# Shaping an antibody against a BRCT domain-containing protein

The target was a BRCT domain-containing protein from a bony vertebrate, and the sequence used may represent a single domain. The binding site combined a helical face bearing exposed glutamates with a neighbouring strand and loops.

Target sequence: MMFLSLTSQPPCEKLGELVQLCGGKVSKTLRQAKICIGKYKGKKQPEIQYLSEKWILDSITQHTICPFENYIFQQ

The binder was an antibody Fv, which started as: VH: QVQLVQSGAEVKKPGASVKVSCKASGYFFTFYDIGWFRQAPGQGLEWIGDIKIGDGTPNYNEIFKGKATMTADTSTNTAYMELSSLRSEDTAVYYCSRRYWGLGSVYWGQGTLVTVSS VL: DIQMTQRPDSLSASVGDRVTMSCKSSQSLFDDDQGLDLLTWYQQKPGQPPKLLIYWASKRFSGVPDRFSGSGSGTDFTFTISSLQPEDIATYYCQNTLTDKPTFGQGTKVEIK

Computed backbone of the complex, before any changes:
């Protein structure tokens, strides 16, 4: 379950389509998510991974779930 | 490419029901919501409700609970909105639109005029 | 439910005039998680569905002319046409896009003198 930033690049609707086509799930709320993708302005939760959009794109391109370490979102 | 094509105009008598269709094409129908809106002649836009196409869950404006029923058929990519117990004040153009949380609606159907008269 | 109030209900202006209108919401439209004000502006001409112009209070949708702009935050929003053109005759609506109940303002009708 992933929470996608409204300002994501690519645009959040298209990124959400890609996630769902690959069998992933998109959440409208952060509370139900384990992964937050893209820019996030709220208070970060310790149990949630905050990753760049590149993590999704590279995971799709490489046909595997990439490790998180190289995709931590930098503001 | 994204299109929402609505059923044609209807003329009904008070007390009847009407079912408006909204056929979607050019996108993954189950990945988005469909919103329903109406606009009485010379009046503003009124939100009726949204239906989550992926699981069929409707979310109604309180004013329209018991009046409107929203459904979807994923085999035909078609959303439906039925109004019951029609009154003259239900005369309006009814719109469907593709909805995505937090974003405005870019894609709208052409509108369906429903006229309720004696 | 969030009530959306637009002012004025109608206005008349000359071609080339700067036109402004307001939209006030009964509750804040600021989304803490996104850091955005989730307020949308539409243009509607008679016999047509609404056309999206501005989203997130101030972001112009693709292909929308630069003369259209939005500003404001929280509960107070403004829509501006910097130089009114004949084709801008329409009714303009604001909409709450924060909650699962996307209510509209009553509209501001713009006419040319």
């Amino acid at each position: 379950m992933m929470f996608l930033s409204l300002t994501s690049q690519p645009p959040c609707e298209k990124l959400g389509e890609l996630v769902q086509l690959c069998g992933g799930k998109v959440s409208k709320t952060l509370r139900q998510a384990k992964i937050c993708i893209g820019k996030y302005k709220g208070k970060k939760q310790p149990e949630i991974q905050y990753l760049s959009e590149k993590w999704i794109l590279d995971s799709i391109t490489q046909h595997t779930i990439c490790p998180f370490e190289n995709y931590i979102f930098q503001q | 490419q994204v299109q929402l094509v609505q059923s044609g105009a209807e003329v009904k008598k008070p007390g009847a029901s009407v079912k408006v269709s909204c056929k979607a094409s050019g996108y993954f129908f189950t990945f988005y919501d469909i919103g329903w809106f109406r606009q009485a002649p010379g009046q503003g836009l009124e939100w009726i409700g949204d239906i989550k196409i992926g699981d069929g869950t409707p979310n109604y404006n309180e004013i329209f609970k018991g009046k409107a029923t929203m459904t979807a058929d994923t085999s035909t990519n078609t959303a439906y909105m039925e109004l019951s117990s029609l009154r003259s004040e239900d005369t309006a153009v009814y719109y469907c639109s593709r909805r995505y949380w937090g974003l405005g609606s870019v894609y709208w159907g052409q509108g369906t005029l429903v006229t309720v008269s004696s | 439910d969030i009530q959306m109030t637009q002012r004025p209900d109608s206005l008349s202006a000359s071609v080339g005039d700067r036109v402004t209108m307001s939209c006030k919401s009964s509750q804040s439209l600021f989304d803490d998680d996104q850091g955005l004000d989730l307020l949308t502006w539409y243009q509607q001409k008679p016999g047509q569905p609404p056309k999206l112009l501005i989203y997130w209070a101030s972001k112009r949708f693709s292909g929308v002319p630069d003369r259209f702009s939005g500003s404001g935050s929280g509960t107070d929003f403004t829509f501006t046409i910097s130089s009114l053109q004949p084709e801008d005759i329409a009714t303009y609506y604001c909409q709450n896009t924060l909650t699962d109940k996307p209510t509209f303002g009553q509209g501001t009708k713009v006419e040319i003198k």

Binder residues carry H: for the heavy chain or L: for the light chain, and target residues have no prefix. Numbering is sequential along each chain, with no antibody scheme applied. All structures and outcomes here were computed, and none was measured in the lab.

In the starting model, CDR-H1 lay along the target helix containing E13, E17, Q20 and L21. CDR-H3 reached from E13 to the loop residue L6, which the light chain also touched, and CDR-L1 extended to the Y40–G42 loop. At each step, a script made an edit to the incumbent, the best design so far.

## The helical face and the loops beside it

After the first edit, H:R98->Y, the binder was predicted to bind far more loosely. H:R98, in CDR-H3, had formed a salt bridge with E13, whereas the tyrosine variant could not be placed reliably on the target. Tyrosine has no positive charge to offer a glutamate, so the missing ion pair was a plausible cause.

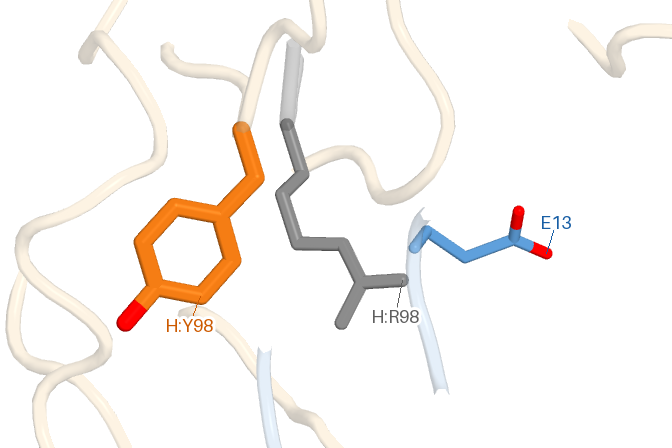
H:R98->Y beside target E13, with the old side chain in gray, the new one in orange and the target in blue. Only one of the repeated predictions is pictured each time, with dashes for its possible hydrogen bonds; the discussion ignores those that don't recur across predictions.

The L:D32->L variant was predicted to associate about as readily as the incumbent, and was not kept. Aspartate and leucine made the same backbone-to-backbone hydrogen bond from CDR-L1 to G42. That bond needs no side-chain atoms, which may explain why such different residues were interchangeable.

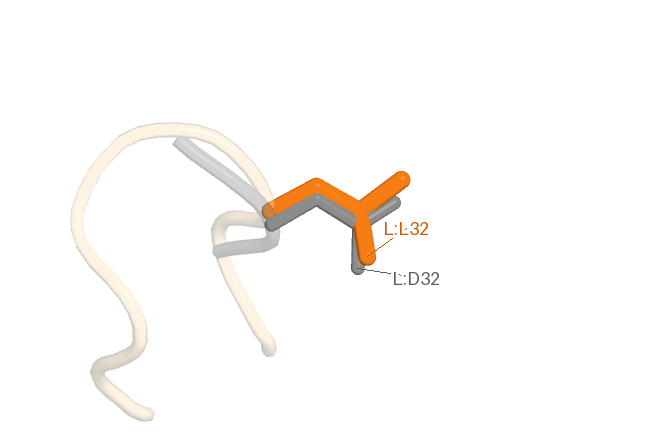
L:D32->L, with no target residue near enough to draw.

With H:F31->N, expected affinity for the target fell sharply. This CDR-H1 phenylalanine had rested against E17, Q20 and L21, and the asparagine variant had no dependable binding pose. A small polar amide was probably a poor substitute for a ring that could cover both leucine and the carbon stems of polar side chains.

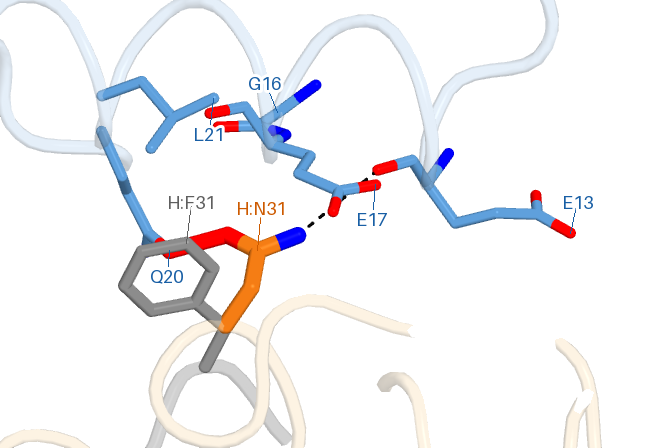
H:F31->N with target E13, G16, E17, Q20 and L21.

After L:L38->A, the modelled binding was much weaker. The CDR-L1 leucine had leaned on target L6, and trimming it to a methyl group left the binder's placement uncertain. Several other binder residues touched L6, but they apparently could not make up for this piece of hydrophobic contact.

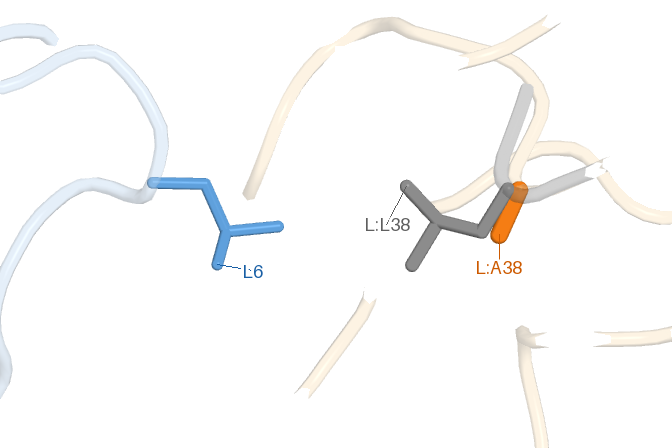
L:L38->A near target L6, with the variant laid onto the earlier design's pose.

The L:D33->E variant was predicted to associate more readily, and it became the incumbent. Glutamate kept the packing against Y40 and the backbone hydrogen bond with K41, but lacked aspartate's hydrogen bond to Y40.

Contacts also shifted elsewhere. H:F31 left L21 and picked up E13, G16 and V26, while H:W101 lost touch with K28 and L:D32 lost its bond to G42. The local contacts did not explain the gain, which may have come from a resettling of the whole interface.

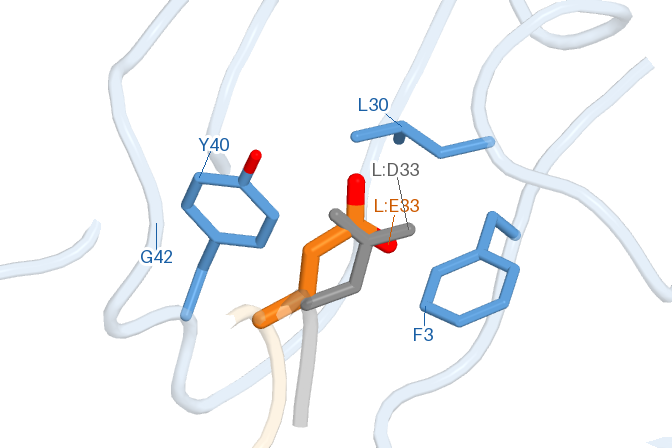
L:D33->E with target F3, L30, Y40 and G42.

## The heavy chain around E13 and L6

With H:R98->H, predicted affinity dropped steeply. The salt bridge to E13 gave way to a complex too uncertain to interpret. Histidine is shorter than arginine and mostly uncharged at neutral pH, so this step, like the tyrosine before it, suggested that E13 favored a long, positive partner here.

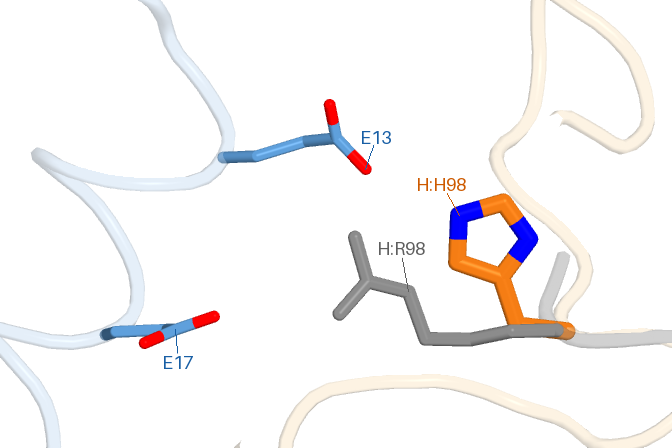
H:R98->H overlaid on the earlier pose, beside target E13 and E17.

After H:G102->F, the binder was expected to hold on far less tightly. This CDR-H3 glycine had only grazed L6, yet no convincing pose emerged with phenylalanine. The ring may have had no room, or the loop may have needed a backbone shape that glycine adopts easily.

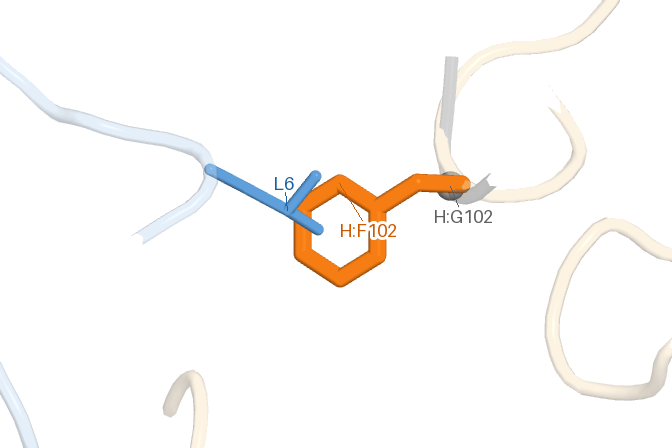
H:G102->F overlaid on the earlier pose, next to target L6.

The H:L103->K variant was computed to associate less readily than the incumbent. Leucine had touched both L6 and E13 from CDR-H3. Lysine gave up L6, stayed against E13 and formed a salt bridge with it, but H:R98 lost its own bridge to that glutamate. Although H:W101 regained K28, the edit seemed to trade one ion pair for another at the cost of hydrophobic contact.

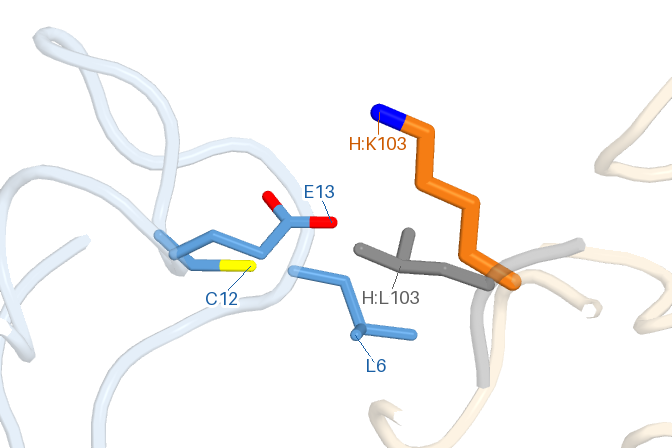
H:L103->K with target L6, C12 and E13.

With H:Y32->V, computed affinity decreased greatly. The CDR-H1 tyrosine had lain against E13 and E17 and donated a hydrogen bond to E17, while the valine variant could not be positioned with confidence. Valine has neither the reach nor the hydroxyl, and either loss could have mattered.

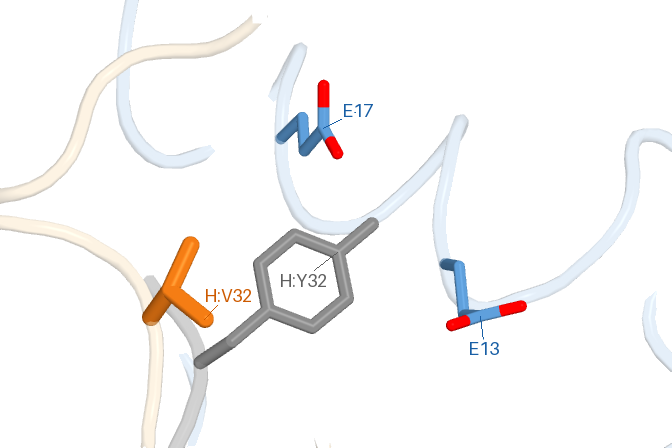
H:Y32->V superimposed on the earlier pose, with target E13 and E17.

## CDR-L1 and CDR-H1

After L:D32->W, the binder was predicted to bind more loosely. Aspartate only skimmed K41 and G42 in the incumbent, and tryptophan did the same. Elsewhere, L:E33 gained a hydrogen bond to Y40 and H:W101 lost a contact with F3. Since leucine had been tolerated here, the much bulkier ring may have disturbed the fit indirectly.

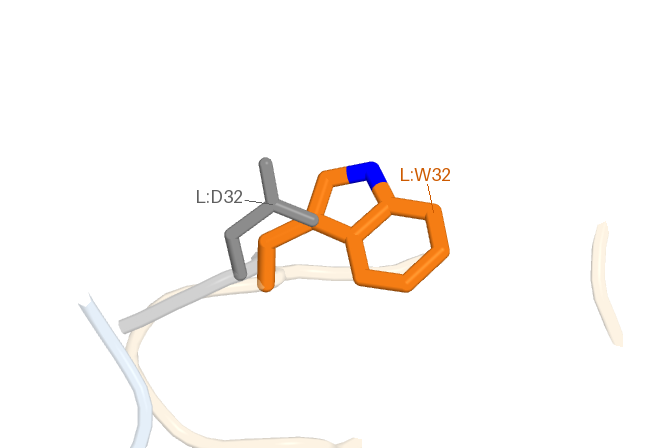
L:D32->W, with no target residue within drawing range.

The H:F31->A variant was modelled as associating far less readily than the incumbent. Phenylalanine had spanned E13, G16, E17, Q20 and V26, whereas alanine reached only E17. H:W101 also traded F3 and L6 for K28, and L:Q34 lost a hydrogen bond to S5.

New hydrogen bonds, from the H:F28 backbone to E17 and from H:Y32 to the E13 backbone, did not compensate. As with asparagine, the likely problem was losing the ring's broad coverage.

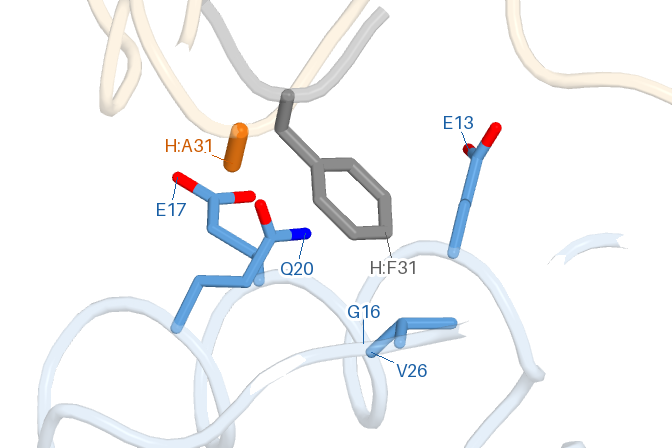
H:F31->A with target E13, G16, E17, Q20 and V26.

With H:F28->L, predicted affinity rose, and the edit joined L:D33->E in a new incumbent. Leucine preserved this CDR-H1 position's contacts with E17 and L21, reached Q20 as well, and gained a backbone hydrogen bond to E17. The smaller, branched side chain may have let the loop sit closer to the helix while remaining hydrophobic enough for L21.

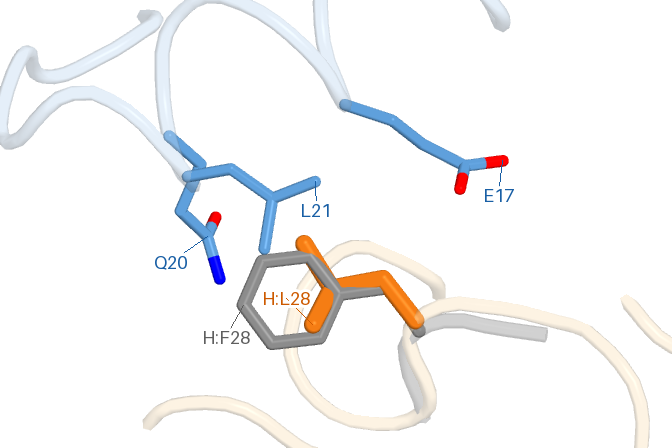
H:F28->L with target E17, Q20 and L21.

After L:D32->E, the binder was expected to bind much as before, so the aspartate stayed. Both acids made only glancing contact with K41 and G42. An extra methylene with the same charge apparently changed little at this edge of the interface.

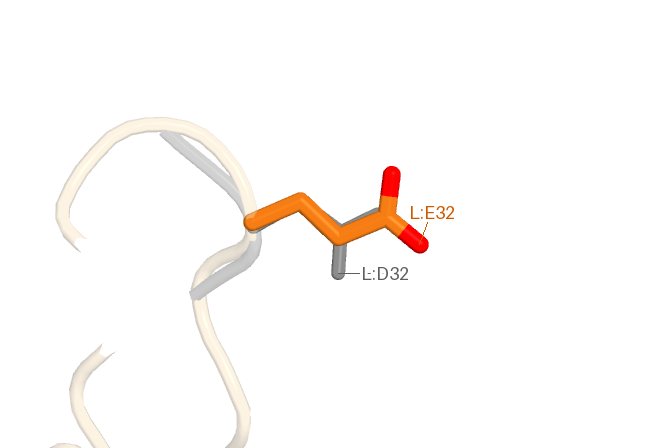
L:D32->E, with no target residue close enough to appear.

The H:Y27->R variant was predicted to associate much less readily than the incumbent. Tyrosine had scarcely reached E17, yet the arginine variant yielded no trustworthy pose. So faint a contact did not account for the result. The ring may have supported the shape of CDR-H1, a role that a positive charge near E17 would not replace.

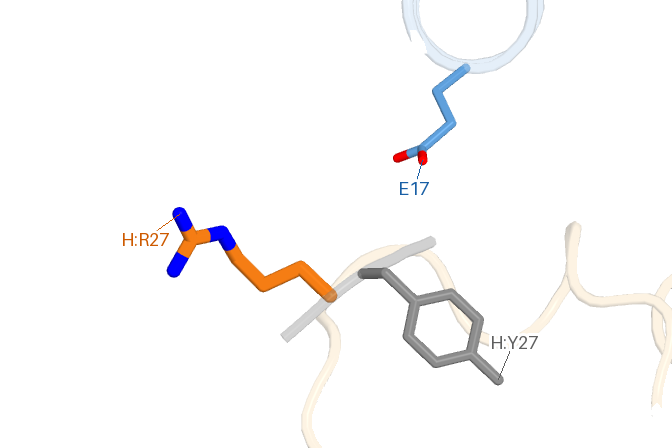
H:Y27->R laid onto the earlier pose, near target E17.

With H:F31->D, expected affinity fell a long way. The ring's spread across E13, G16, E17, Q20 and V26 gave way to an unresolved binding mode. Aspartate shared the small size of asparagine and alanine, and its negative charge probably added repulsion from the target's glutamates.

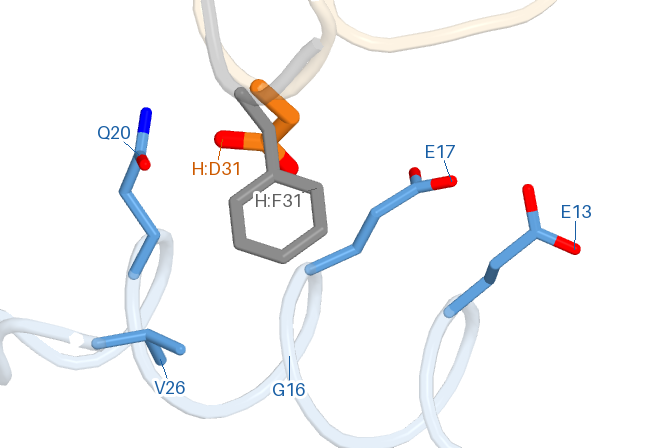
H:F31->D overlaid on the earlier pose, with target E13, G16, E17, Q20 and V26.

After H:L28->S, the modelled binding was looser. Serine retained the backbone hydrogen bond and the contact with E17, but no longer reached Q20 or L21. This suggested that the hydrogen bond was only part of leucine's value, and that its nonpolar side chain also counted.

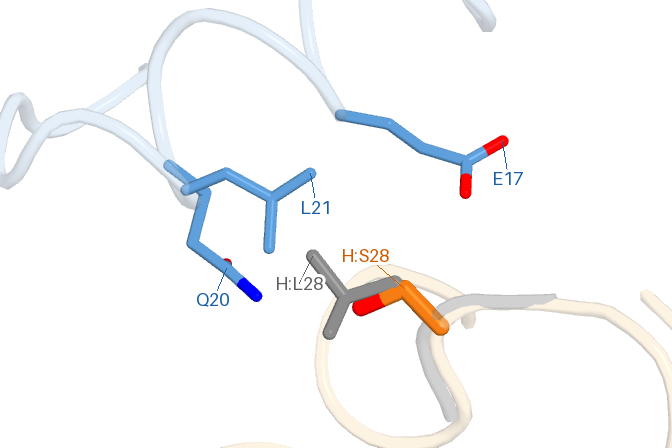
H:L28->S with target E17, Q20 and L21.

## The C12 patch and the Y40 loop

The H:Y100->K variant was computed to associate far less readily than the incumbent. The CDR-H3 tyrosine had covered C12 and E13, while lysine touched only E13 and formed no salt bridge. H:L28 also lost its hydrogen bond and its packing on E17 and Q20, although H:F31 gained L21 and L:Q34 bonded to the backbone of target L4. The ring seemed to help seat the heavy chain along the helix.

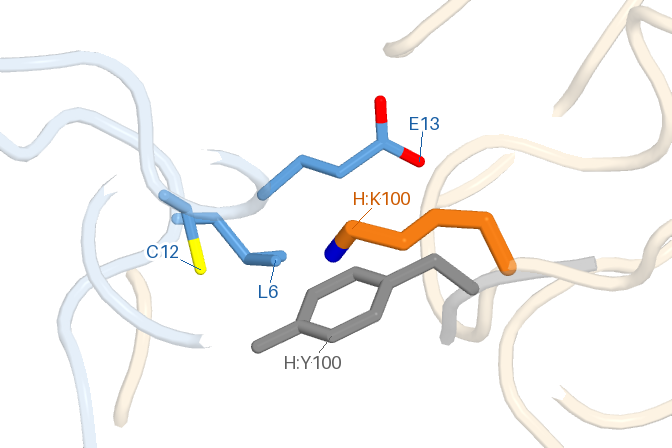
H:Y100->K with target L6, C12 and E13.

With L:E33->A, predicted affinity stayed about level, and the incumbent kept its glutamate. Alanine made the same contact with Y40 and the same backbone bond with K41. The earlier gain at this position therefore probably owed more to removing aspartate than to glutamate's length or charge.

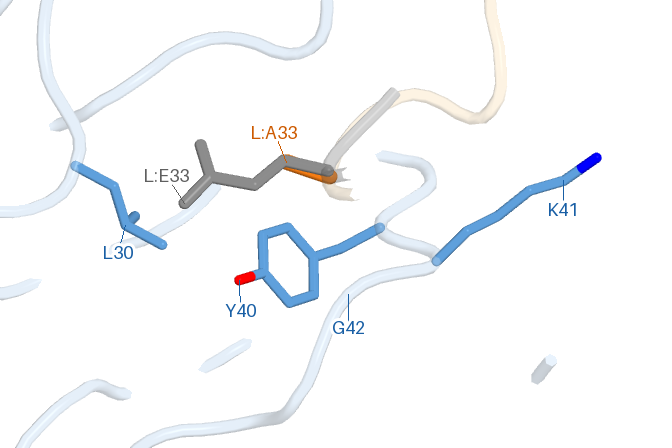
L:E33->A with target L30, Y40, K41 and G42.

## The interface as a whole

The best design carried L:D33->E and H:F28->L. It was predicted to bind far better than the starting antibody, and its interface was modelled with confidence.

Final sequence: VH: QVQLVQSGAEVKKPGASVKVSCKASGYLFTFYDIGWFRQAPGQGLEWIGDIKIGDGTPNYNEIFKGKATMTADTSTNTAYMELSSLRSEDTAVYYCSRRYWGLGSVYWGQGTLVTVSS VL: DIQMTQRPDSLSASVGDRVTMSCKSSQSLFDDEQGLDLLTWYQQKPGQPPKLLIYWASKRFSGVPDRFSGSGSGTDFTFTISSLQPEDIATYYCQNTLTDKPTFGQGTKVEIK

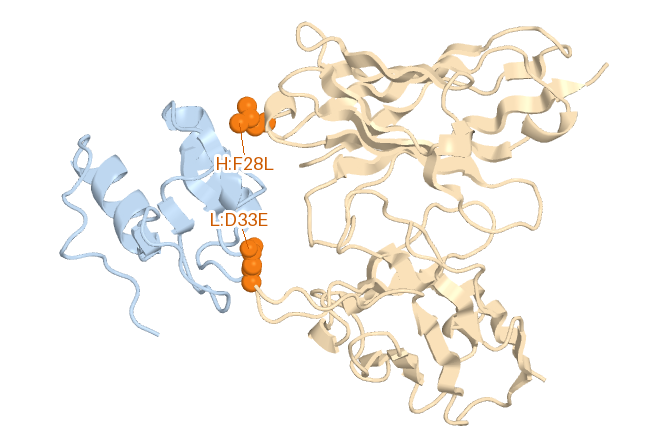
The whole final complex, with the target in pale blue, the binder in pale orange and the side chains changed by L:D33->E and H:F28->L as orange spheres.

Along the target helix, the predictions favored broad side-chain coverage and a well-placed positive charge. That meant H:R98 paired with E13, aromatic rings at H:F31, H:Y32 and H:Y100, and a medium-sized hydrophobic residue at H:L28, where leucine outperformed both phenylalanine and serine. The final model also had H:T30 hydrogen-bonded to Q20 and H:D33 paired with K28, though neither position was edited.

Around target L6, they favored nonpolar contact from H:L103 and L:L38. H:W101, L:Q34, L:L36 and L:W56 completed that patch but went untested. The Y40 loop was less demanding: glutamate or alanine served at L:33, and leucine or glutamate could stand in for aspartate at L:32.

The predictions argued against shrinking the rings on the helix, trimming L:L38, putting large aromatics at H:102 or L:32, and keeping aspartate at L:33. They also argued against adding positive charge simply because the helix was acidic, since H:Y27, H:Y100 and H:L103 were each favored over the basic residue tried in their place.